The starting design is a helical minibinder of 94 residues, and the model cannot say with confidence how it sits on its target, an HTH merR-type domain-containing protein. Every structure and every effect on binding described here is predicted by computation, not measured.

Target sequence: MLTIGDLSRTTGVKVPTIRYYEQMGLLSPPERSEGNQRRYSKSEQERLSFIRHARDLGLTIEAIRELIELSQHPEKPCAEADKIAAEQLVTIRQKIERLKKLEAELERISTHCHSNQVRDCYVIRALANHDMCATEHD

Starting binder sequence: SRALFERMKKDPKAREIVEKFIEEAAKYTDADKAMDVLIKYFIEFIKVALGRGKETEDEVDELFEVFAALIAQDEEFVAWLKENNPEFYELLFQ

The two are predicted to dock like this:
């Protein structure tokens, strides 16, 4: 059984965030020691590690809640989990597309004409005038 | 971020939430109870910081850092925590 501090160190999740996930229902209510301290099992450590990994992949708290709920019913068809994954894949593809556009904008800005003075710097002007980036076809 | 901290520092609702947290948390020398109070008001702070109806996929940790930094502006409370609830002081600021 782990204290909340031990759980934080082993998972890399800060203590307030662990408590936030408890309040949001993503972690089970912890057991209490005789000193009334929260105690966490290996199962709760594994769930917190799952939550952290899913957040790193960009899943919303709501999607994570649905996946956790499904994991508690291993007899259920995988179709619901497949749907969540498919929706997340669409979301990630949209983010990739936006990042590709940003990459192109930064590449164009960084390779543009260079000046010796800040007032003439294309990088500074492009960042100050967002419309210059949004209208390029190349 | 610095911009979020400056915006929330000037926000009347955020200031009220911080003040209510400080008032309520000062009643406890037990870190677990003080943490319950913290999370209660942090949830309200998130709502103010992110605005109505917007789901955050963003940094809960960043929002907490801003909330803790606003709490830290009350130097008298911080000194009181160090003396009377040192475990909670460490959880909140470290």
């Amino acid at each position: 059984m782990l204290t909340i501090g031990d759980l934080s160190r082993t998972t890399g999740v800060k203590v307030p965030t662990i408590r936030y996930y408890e309040q949001m229902g993503l972690l089970s209510p912890p057991e209490r020691s005789e000193g009334n301290q929260r105690r966490y099992s290996k199962s709760e450590q594994e769930r917190l590690s799952f939550i952290r990994h899913a957040r790193d992949l960009g899943l919303t708290i709501e999607a994570i809640r649905e996946l956790i709920e499904l994991s508690q019913h291993p007899e259920k068809p995988c179709a619901e989990a497949d749907k969540i994954a498919a929706e997340q894949l669409v979301t990630i593809r949209q983010k990739i597309e936006r990042l590709k556009k940003l990459e192109a904008e930064l590449e164009r800005i960084s390779t543009h004409c260079h000046s010796n003075q800040v007032r003439d710097c294309y990088v500074i002007r492009a960042l100050a005038n967002h419309d210059m980036c949004a209208t390029e076809h190349d | 971020s610095r911009a979020l901290f400056e915006r929330m520092k000037k926000d009347p609702k955020a200031r009220e939430i911080v003040e209510k947290f400080i008032e309520e948390a000062a009643k406890y020398t037990d870190a677990d109870k003080a943490m319950d109070v913290l999370i209660k008001y942090f949830i309200e702070f998130i709502k103010v910081a992110l605005g109505r109806g917007k789901e955050t996929e963003d940094e809960v940790d960043e929002l907490f850092e801003v909330f803790a930094a606003l709490i830290a502006q009350d130097e008298e409370f911080v000194a009181w925590l160090k003396e009377n609830n040192p475990e909670f002081y460490e959880l909140l600021f470290q």

Each variant is made from the best design so far, called the parent, and is compared with it. Replacements are always in the binder, and residues of the target are identified as such.

The replacement D32->E, in helix 3, is predicted to leave binding about the same. It keeps the negative charge and lengthens the side chain by one methylene group. Neither version of the binder has a reliable placement on the target, so there are no contacts to compare, and the starting design remains the parent.

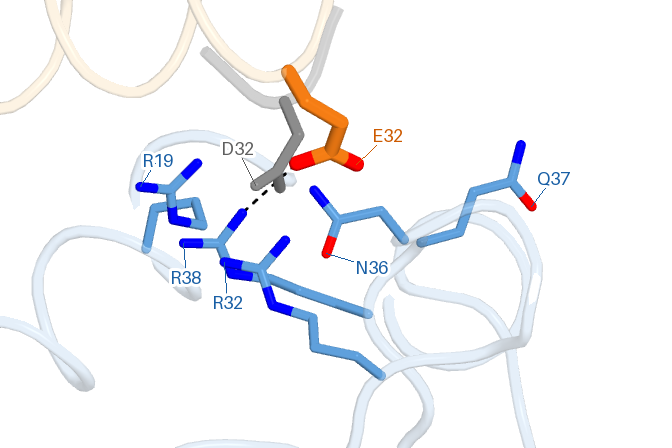
D32->E with target R19, R32, N36, Q37 and R38, showing the old side chain in gray, the new one in orange and target residues in blue. These views use one predicted model apiece and draw its polar contacts as dashes; the text follows the consensus of the predictions, so the two can differ.

With F64->L, in helix 4, the binder is predicted to bind far more tightly. It now takes up a well-defined position, with L64 resting against target P16. A plausible reading is that the branched leucine fits beside the proline ring where the larger, rigid phenyl group does not. This variant becomes the parent.

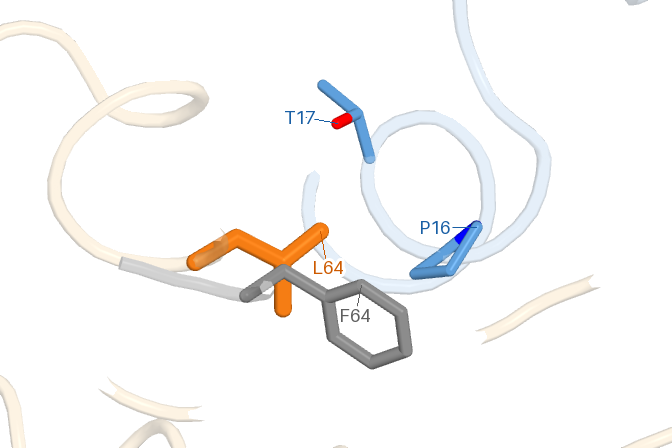
F64->L beside target P16 and T17.

The F42->Y variant is predicted to bind more weakly. Either ring, projecting from helix 3, lies against target Y20, and the variant even adds a contact between binder V60 and target I61. The contacts therefore do not explain the loss, although partly burying the new hydroxyl could carry a cost. F42 stays.

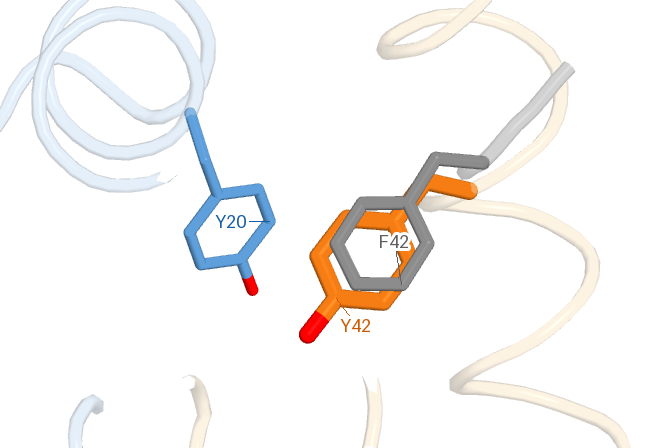
F42->Y next to target Y20.

Making M35->L/I39->Q together in helix 3 is predicted to be severely damaging. In the parent, M35 touches target P16 and R19, while I39 nestles among target P16, R19, Y20 and Q23. The variant can no longer be placed reliably. A polar amide in the enclosed site of I39 is a likely cause, but the change of shape at position 35 may also contribute. Neither replacement is kept.

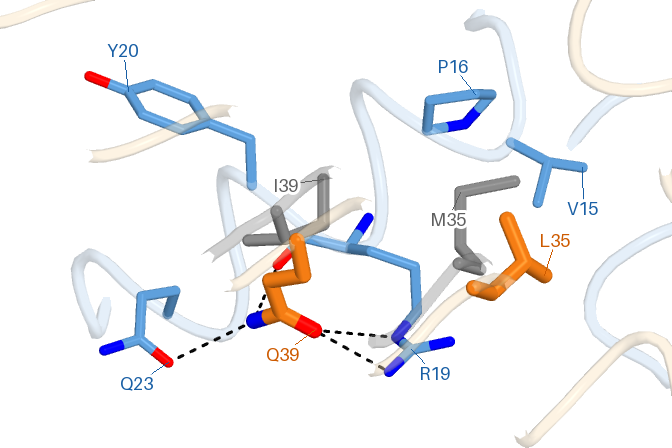
M35->L/I39->Q with target V15, P16, R19, Y20 and Q23.

L64->H gives a binder that is predicted to bind far more weakly. The contact of leucine with target P16 gives way to a complex with no dependable arrangement. Histidine is flat and rigid like phenylalanine, and polar as well, so it probably makes a poor partner for this small nonpolar patch. The parent is unchanged.

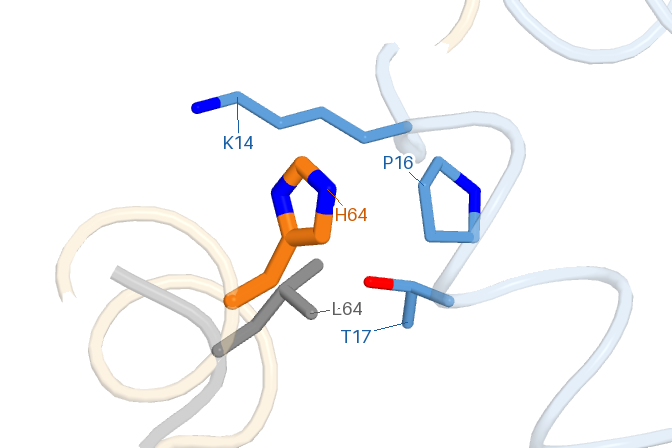
L64->H near target K14, P16 and T17.

At the same position, L64->Q is predicted to be strongly damaging. Glutamine still lies against target P16, as leucine does, so reaching the proline is evidently not enough. Its amide is costly to strip of water, which suggests that the site needs hydrocarbon character as well as a suitable shape. L64 is retained.

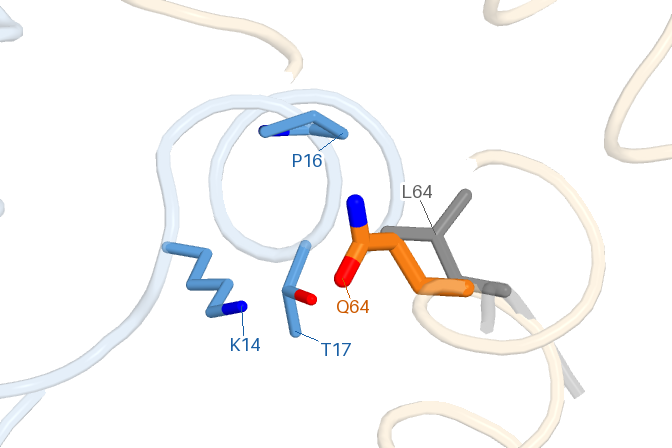
L64->Q with target K14, P16 and T17.

In helix 6, L91->Q is predicted to be advantageous. Both leucine and glutamine rest on target V15, and the contacts offer no clear reason for the gain. The same exchange thus has opposite predicted effects at positions 64 and 91, even though each faces a nonpolar target residue. Q91 joins L64 in the new parent.

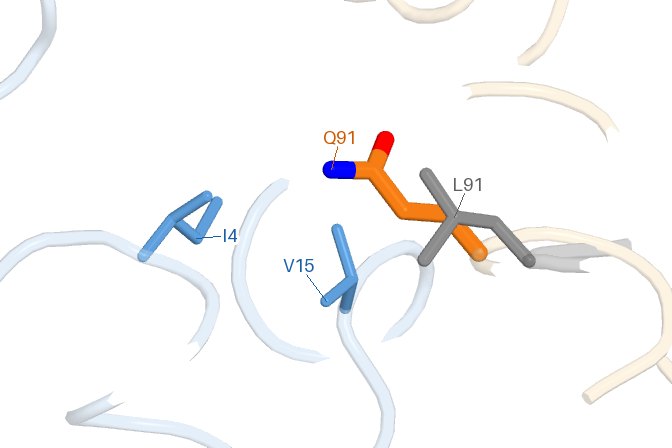
L91->Q beside target I4 and V15.

The double variant D36->K/L64->Y is predicted to bind much more weakly. D36 forms salt bridges with target R19 and R38, whereas lysine gives these up and brings a positive charge close to target R32. Y64 still meets target P16, but binder L38 loses its contact with that proline. Charge repulsion and an aromatic ring at position 64 are both credible causes, and the pair is discarded.

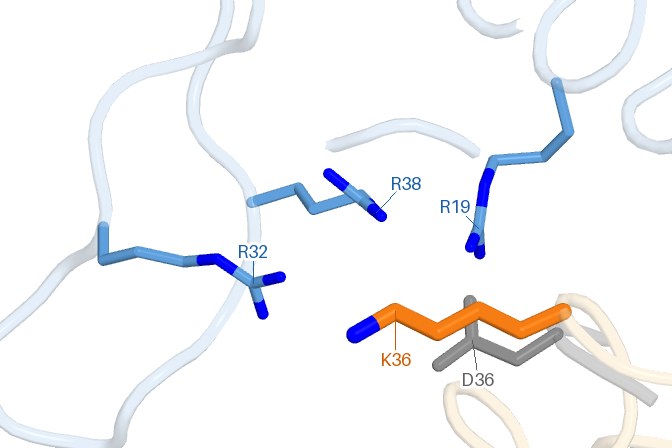
D36->K among target R19, R32 and R38.

I39->W/I43->H is predicted to do major damage to binding. W39 keeps the contacts of isoleucine with target R19, Y20 and Q23 but loses target P16. I43 reaches target Y20, Q23 and M24, and H43 only the tyrosine. Binder M35 and L38 also part from target P16, and binder D36 loses its salt bridge to target R19, which gains a hydrogen bond from binder Q91. Such widespread changes suggest that the new rings disturb the seating of helix 3. Both isoleucines stay.

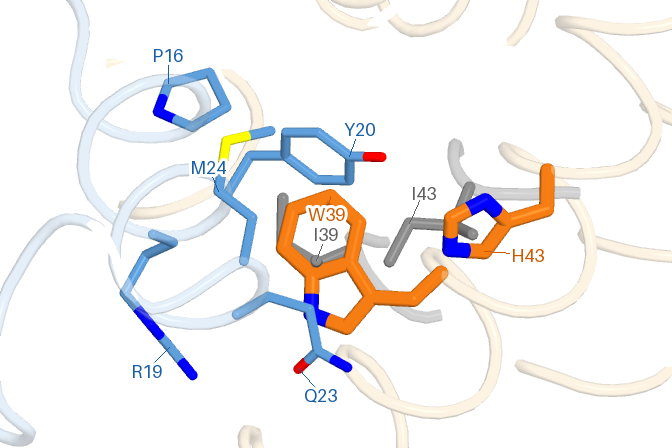
I39->W/I43->H with target P16, R19, Y20, Q23 and M24.

At the binder's C terminus, Q94->R is predicted to be tolerated. Glutamine only grazes target K14, and arginine makes no lasting contact with the target. This loop position seems too peripheral for an added charge to matter, and the parent keeps Q94.

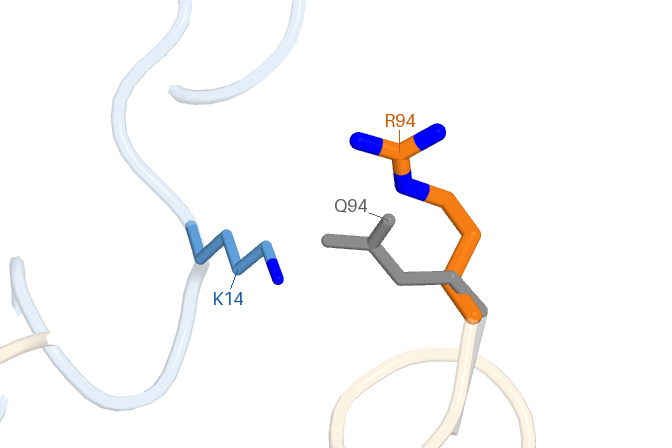
Q94->R near target K14.

The pair L38->F/I39->V is predicted to bind about as tightly as the parent. F38 takes over the contact of leucine with target P16. The shorter V39 no longer reaches that proline but still meets target R19, Y20 and Q23. Both side chains remain hydrophobic, which may be why this face of helix 3 absorbs the changes in size. The variant is not carried forward.

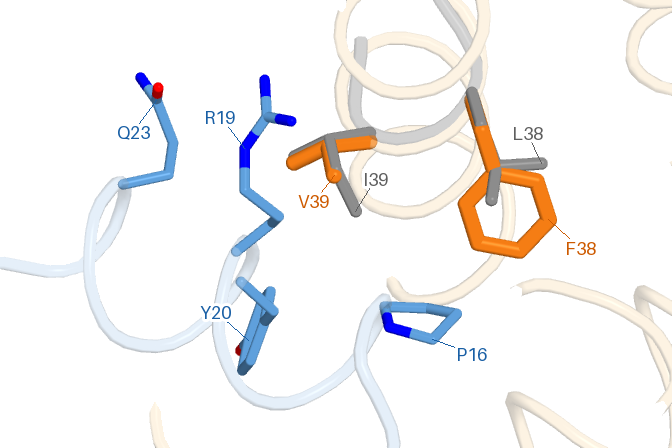
L38->F/I39->V with target P16, R19, Y20 and Q23.

With M35->I/E57->W, predicted binding is far weaker. Methionine spans target P16 and R19, while isoleucine touches only the arginine. In helix 4, E57 has no steady partner, whereas W57 lies against target R55 and forms a backbone hydrogen bond with it. New contacts clearly do not guarantee a gain. The shorter reach at position 35 or the bulk at position 57 could be responsible, and neither is adopted.

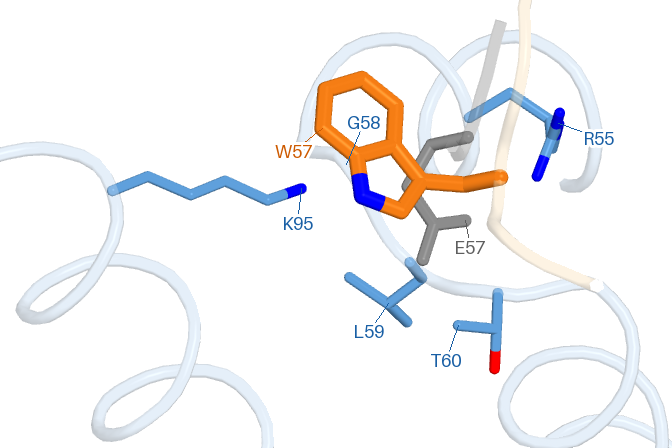
E57->W with target R55, G58, L59, T60 and K95.

D32->T/L64->F is predicted to be highly damaging. In the parent, D32 forms salt bridges with target R19, R32 and R38, and L64 sits on target P16; the variant has no trustworthy placement. Threonine removes a charge well suited to the arginine cluster. However, restoring F64 undoes a large predicted gain and might suffice to explain the result, so the worth of D32 itself remains uncertain. The parent stands.

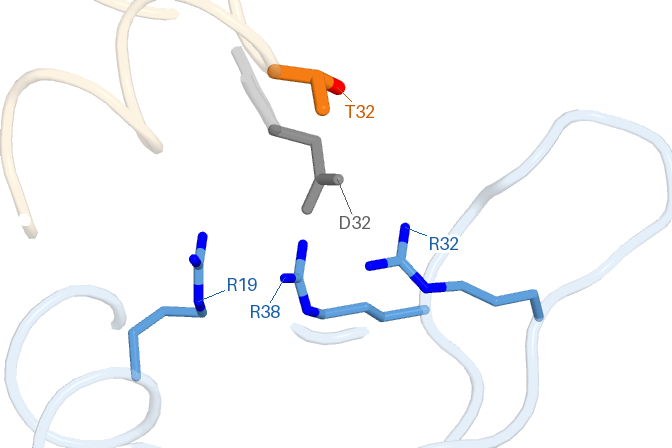
D32->T among target R19, R32 and R38.

The F42->E variant is predicted to bind far more weakly. Phenylalanine offers a broad nonpolar face to target Y20, and with glutamate in its place the binder has no clear position on the target. Taken with the milder loss for tyrosine, this suggests that the site disfavors polar groups, and charged ones especially. F42 is kept.

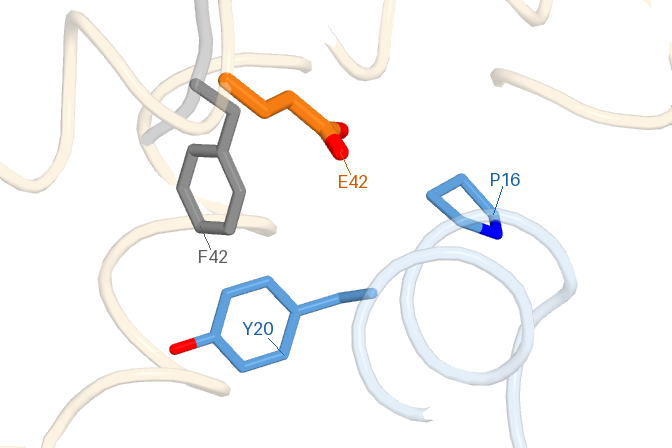
F42->E beside target P16 and Y20.

K54->P/E57->G, which alters helix 4 and the loop leading into it, is predicted to tighten binding. Neither original residue holds a steady contact, but P54 leans on target Y20 and G57 brushes target Y21, R55 and I61. Binder E55 gains a hydrogen bond from its backbone to that of target I61, and binder D58 and D61 both form salt bridges with target R55. A salt bridge between binder E65 and target K14 is lost. Proline may stiffen the loop while glycine permits a closer approach, though their contributions cannot be separated. Both pass into the new parent.

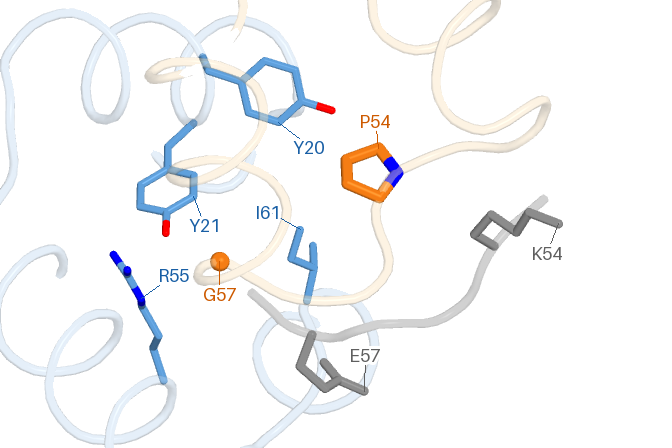
K54->P/E57->G with target Y20, Y21, R55 and I61, the old binder laid onto the new pose.

L92->N, in helix 6, is predicted to make little difference. Each side chain only skims target P16, and binder L38 slips out of contact with that proline in the variant. Position 92 probably lies far enough toward the rim to accept a polar group. The parent retains leucine.

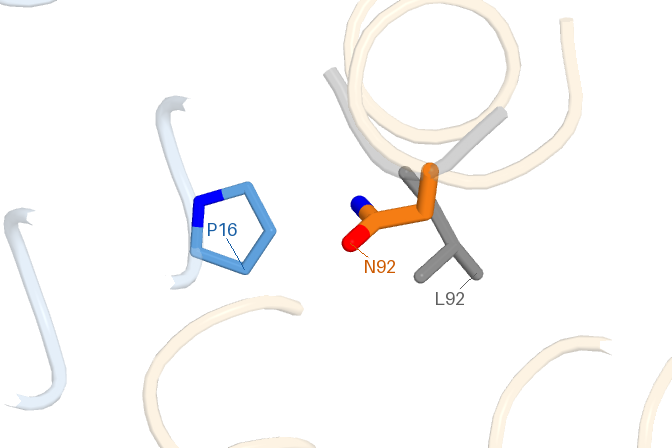
L92->N near target P16.

The combination D61->E/Q91->W is predicted to be tolerated. E61 preserves the hydrogen bond to target T17 and the salt bridge with target R55, and its longer chain also rests against both. W91 keeps the contact with target V15 and extends to target I4. The extra contact surface brings no net predicted benefit, so the parent is unchanged.

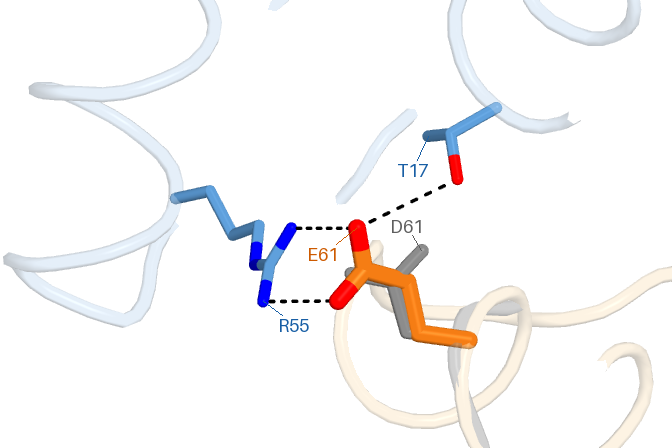
D61->E with target T17 and R55.

On its own, I39->V is predicted to bind about as well as the parent. Valine keeps target R19 and Q23 but gives up target P16 and Y20. Meanwhile binder I43 picks up target Y20 and binder P54 reaches target I61, so small adjustments may make up for the missing methyl group. I39 remains.

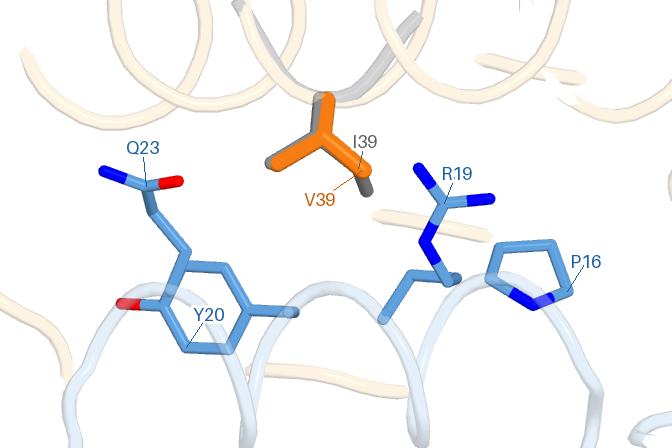
I39->V among target P16, R19, Y20 and Q23.

D36->N is predicted to be neutral for binding. The salt bridges of aspartate with target R19 and R38 give way to a hydrogen bond with target R19. A polar, uncharged group appears sufficient here, perhaps because binder D32 still supplies a negative charge to the same arginines. The replacement is not taken up.

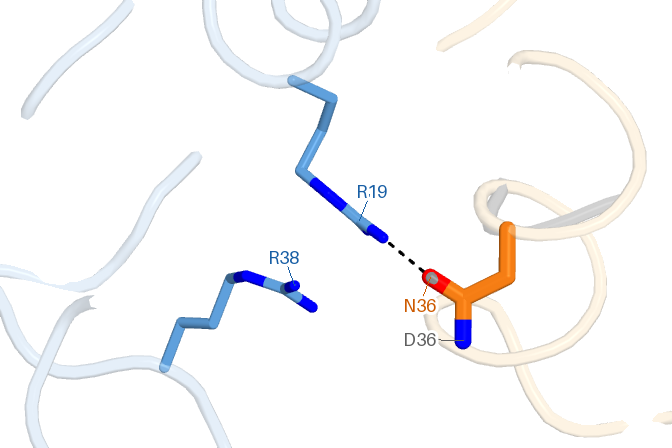
D36->N beside target R19 and R38.

The best design overall carries K54->P/E57->G/F64->L/L91->Q. It has a confidently modelled interface and is predicted to bind far more tightly than the starting design.

Final binder sequence: SRALFERMKKDPKAREIVEKFIEEAAKYTDADKAMDVLIKYFIEFIKVALGRGPETGDEVDELLEVFAALIAQDEEFVAWLKENNPEFYEQLFQ

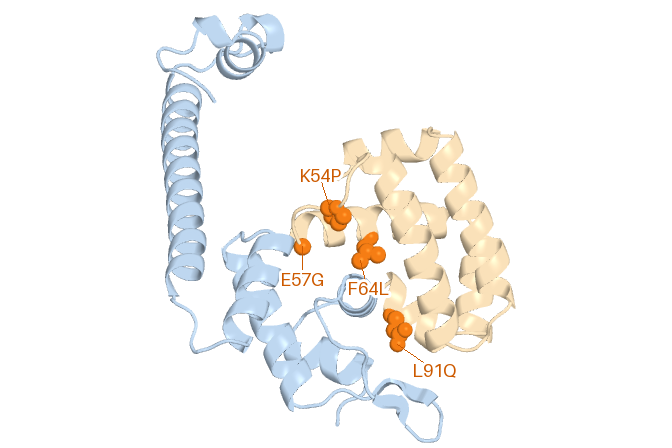
The whole final complex, with the target in pale blue, the binder in pale orange and the side chains that differ from the start as orange spheres.

The predictions favor a binder that covers the helical surface around target P16 and Y20 with well-fitted nonpolar side chains. The clearest preferences are for leucine at binder position 64, against target P16 and T17, and phenylalanine at position 42, against target Y20. Binder M35, L38, I39, I43, I46 and V60 complete this face, with valine an acceptable alternative at position 39. Aromatic or polar residues at 64 and polar groups at 42 are best avoided. Glutamine or tryptophan at 39, histidine at 43 and substitutes for M35 are also suspect, although they appear only in paired replacements.

Around this core, the predictions favor acidic or polar partners for the target's arginines. Binder D32 and D36 face the cluster of target R19, R32 and R38, where asparagine serves at position 36 and a positive charge is probably unwelcome. Binder D58 and D61 pair with target R55 once proline at 54 and glycine at 57 are present together, an arrangement that also joins the loop backbone to target I61. At the edge, glutamine is preferred to leucine at position 91, while positions 92 and 94 appear to leave room for choice.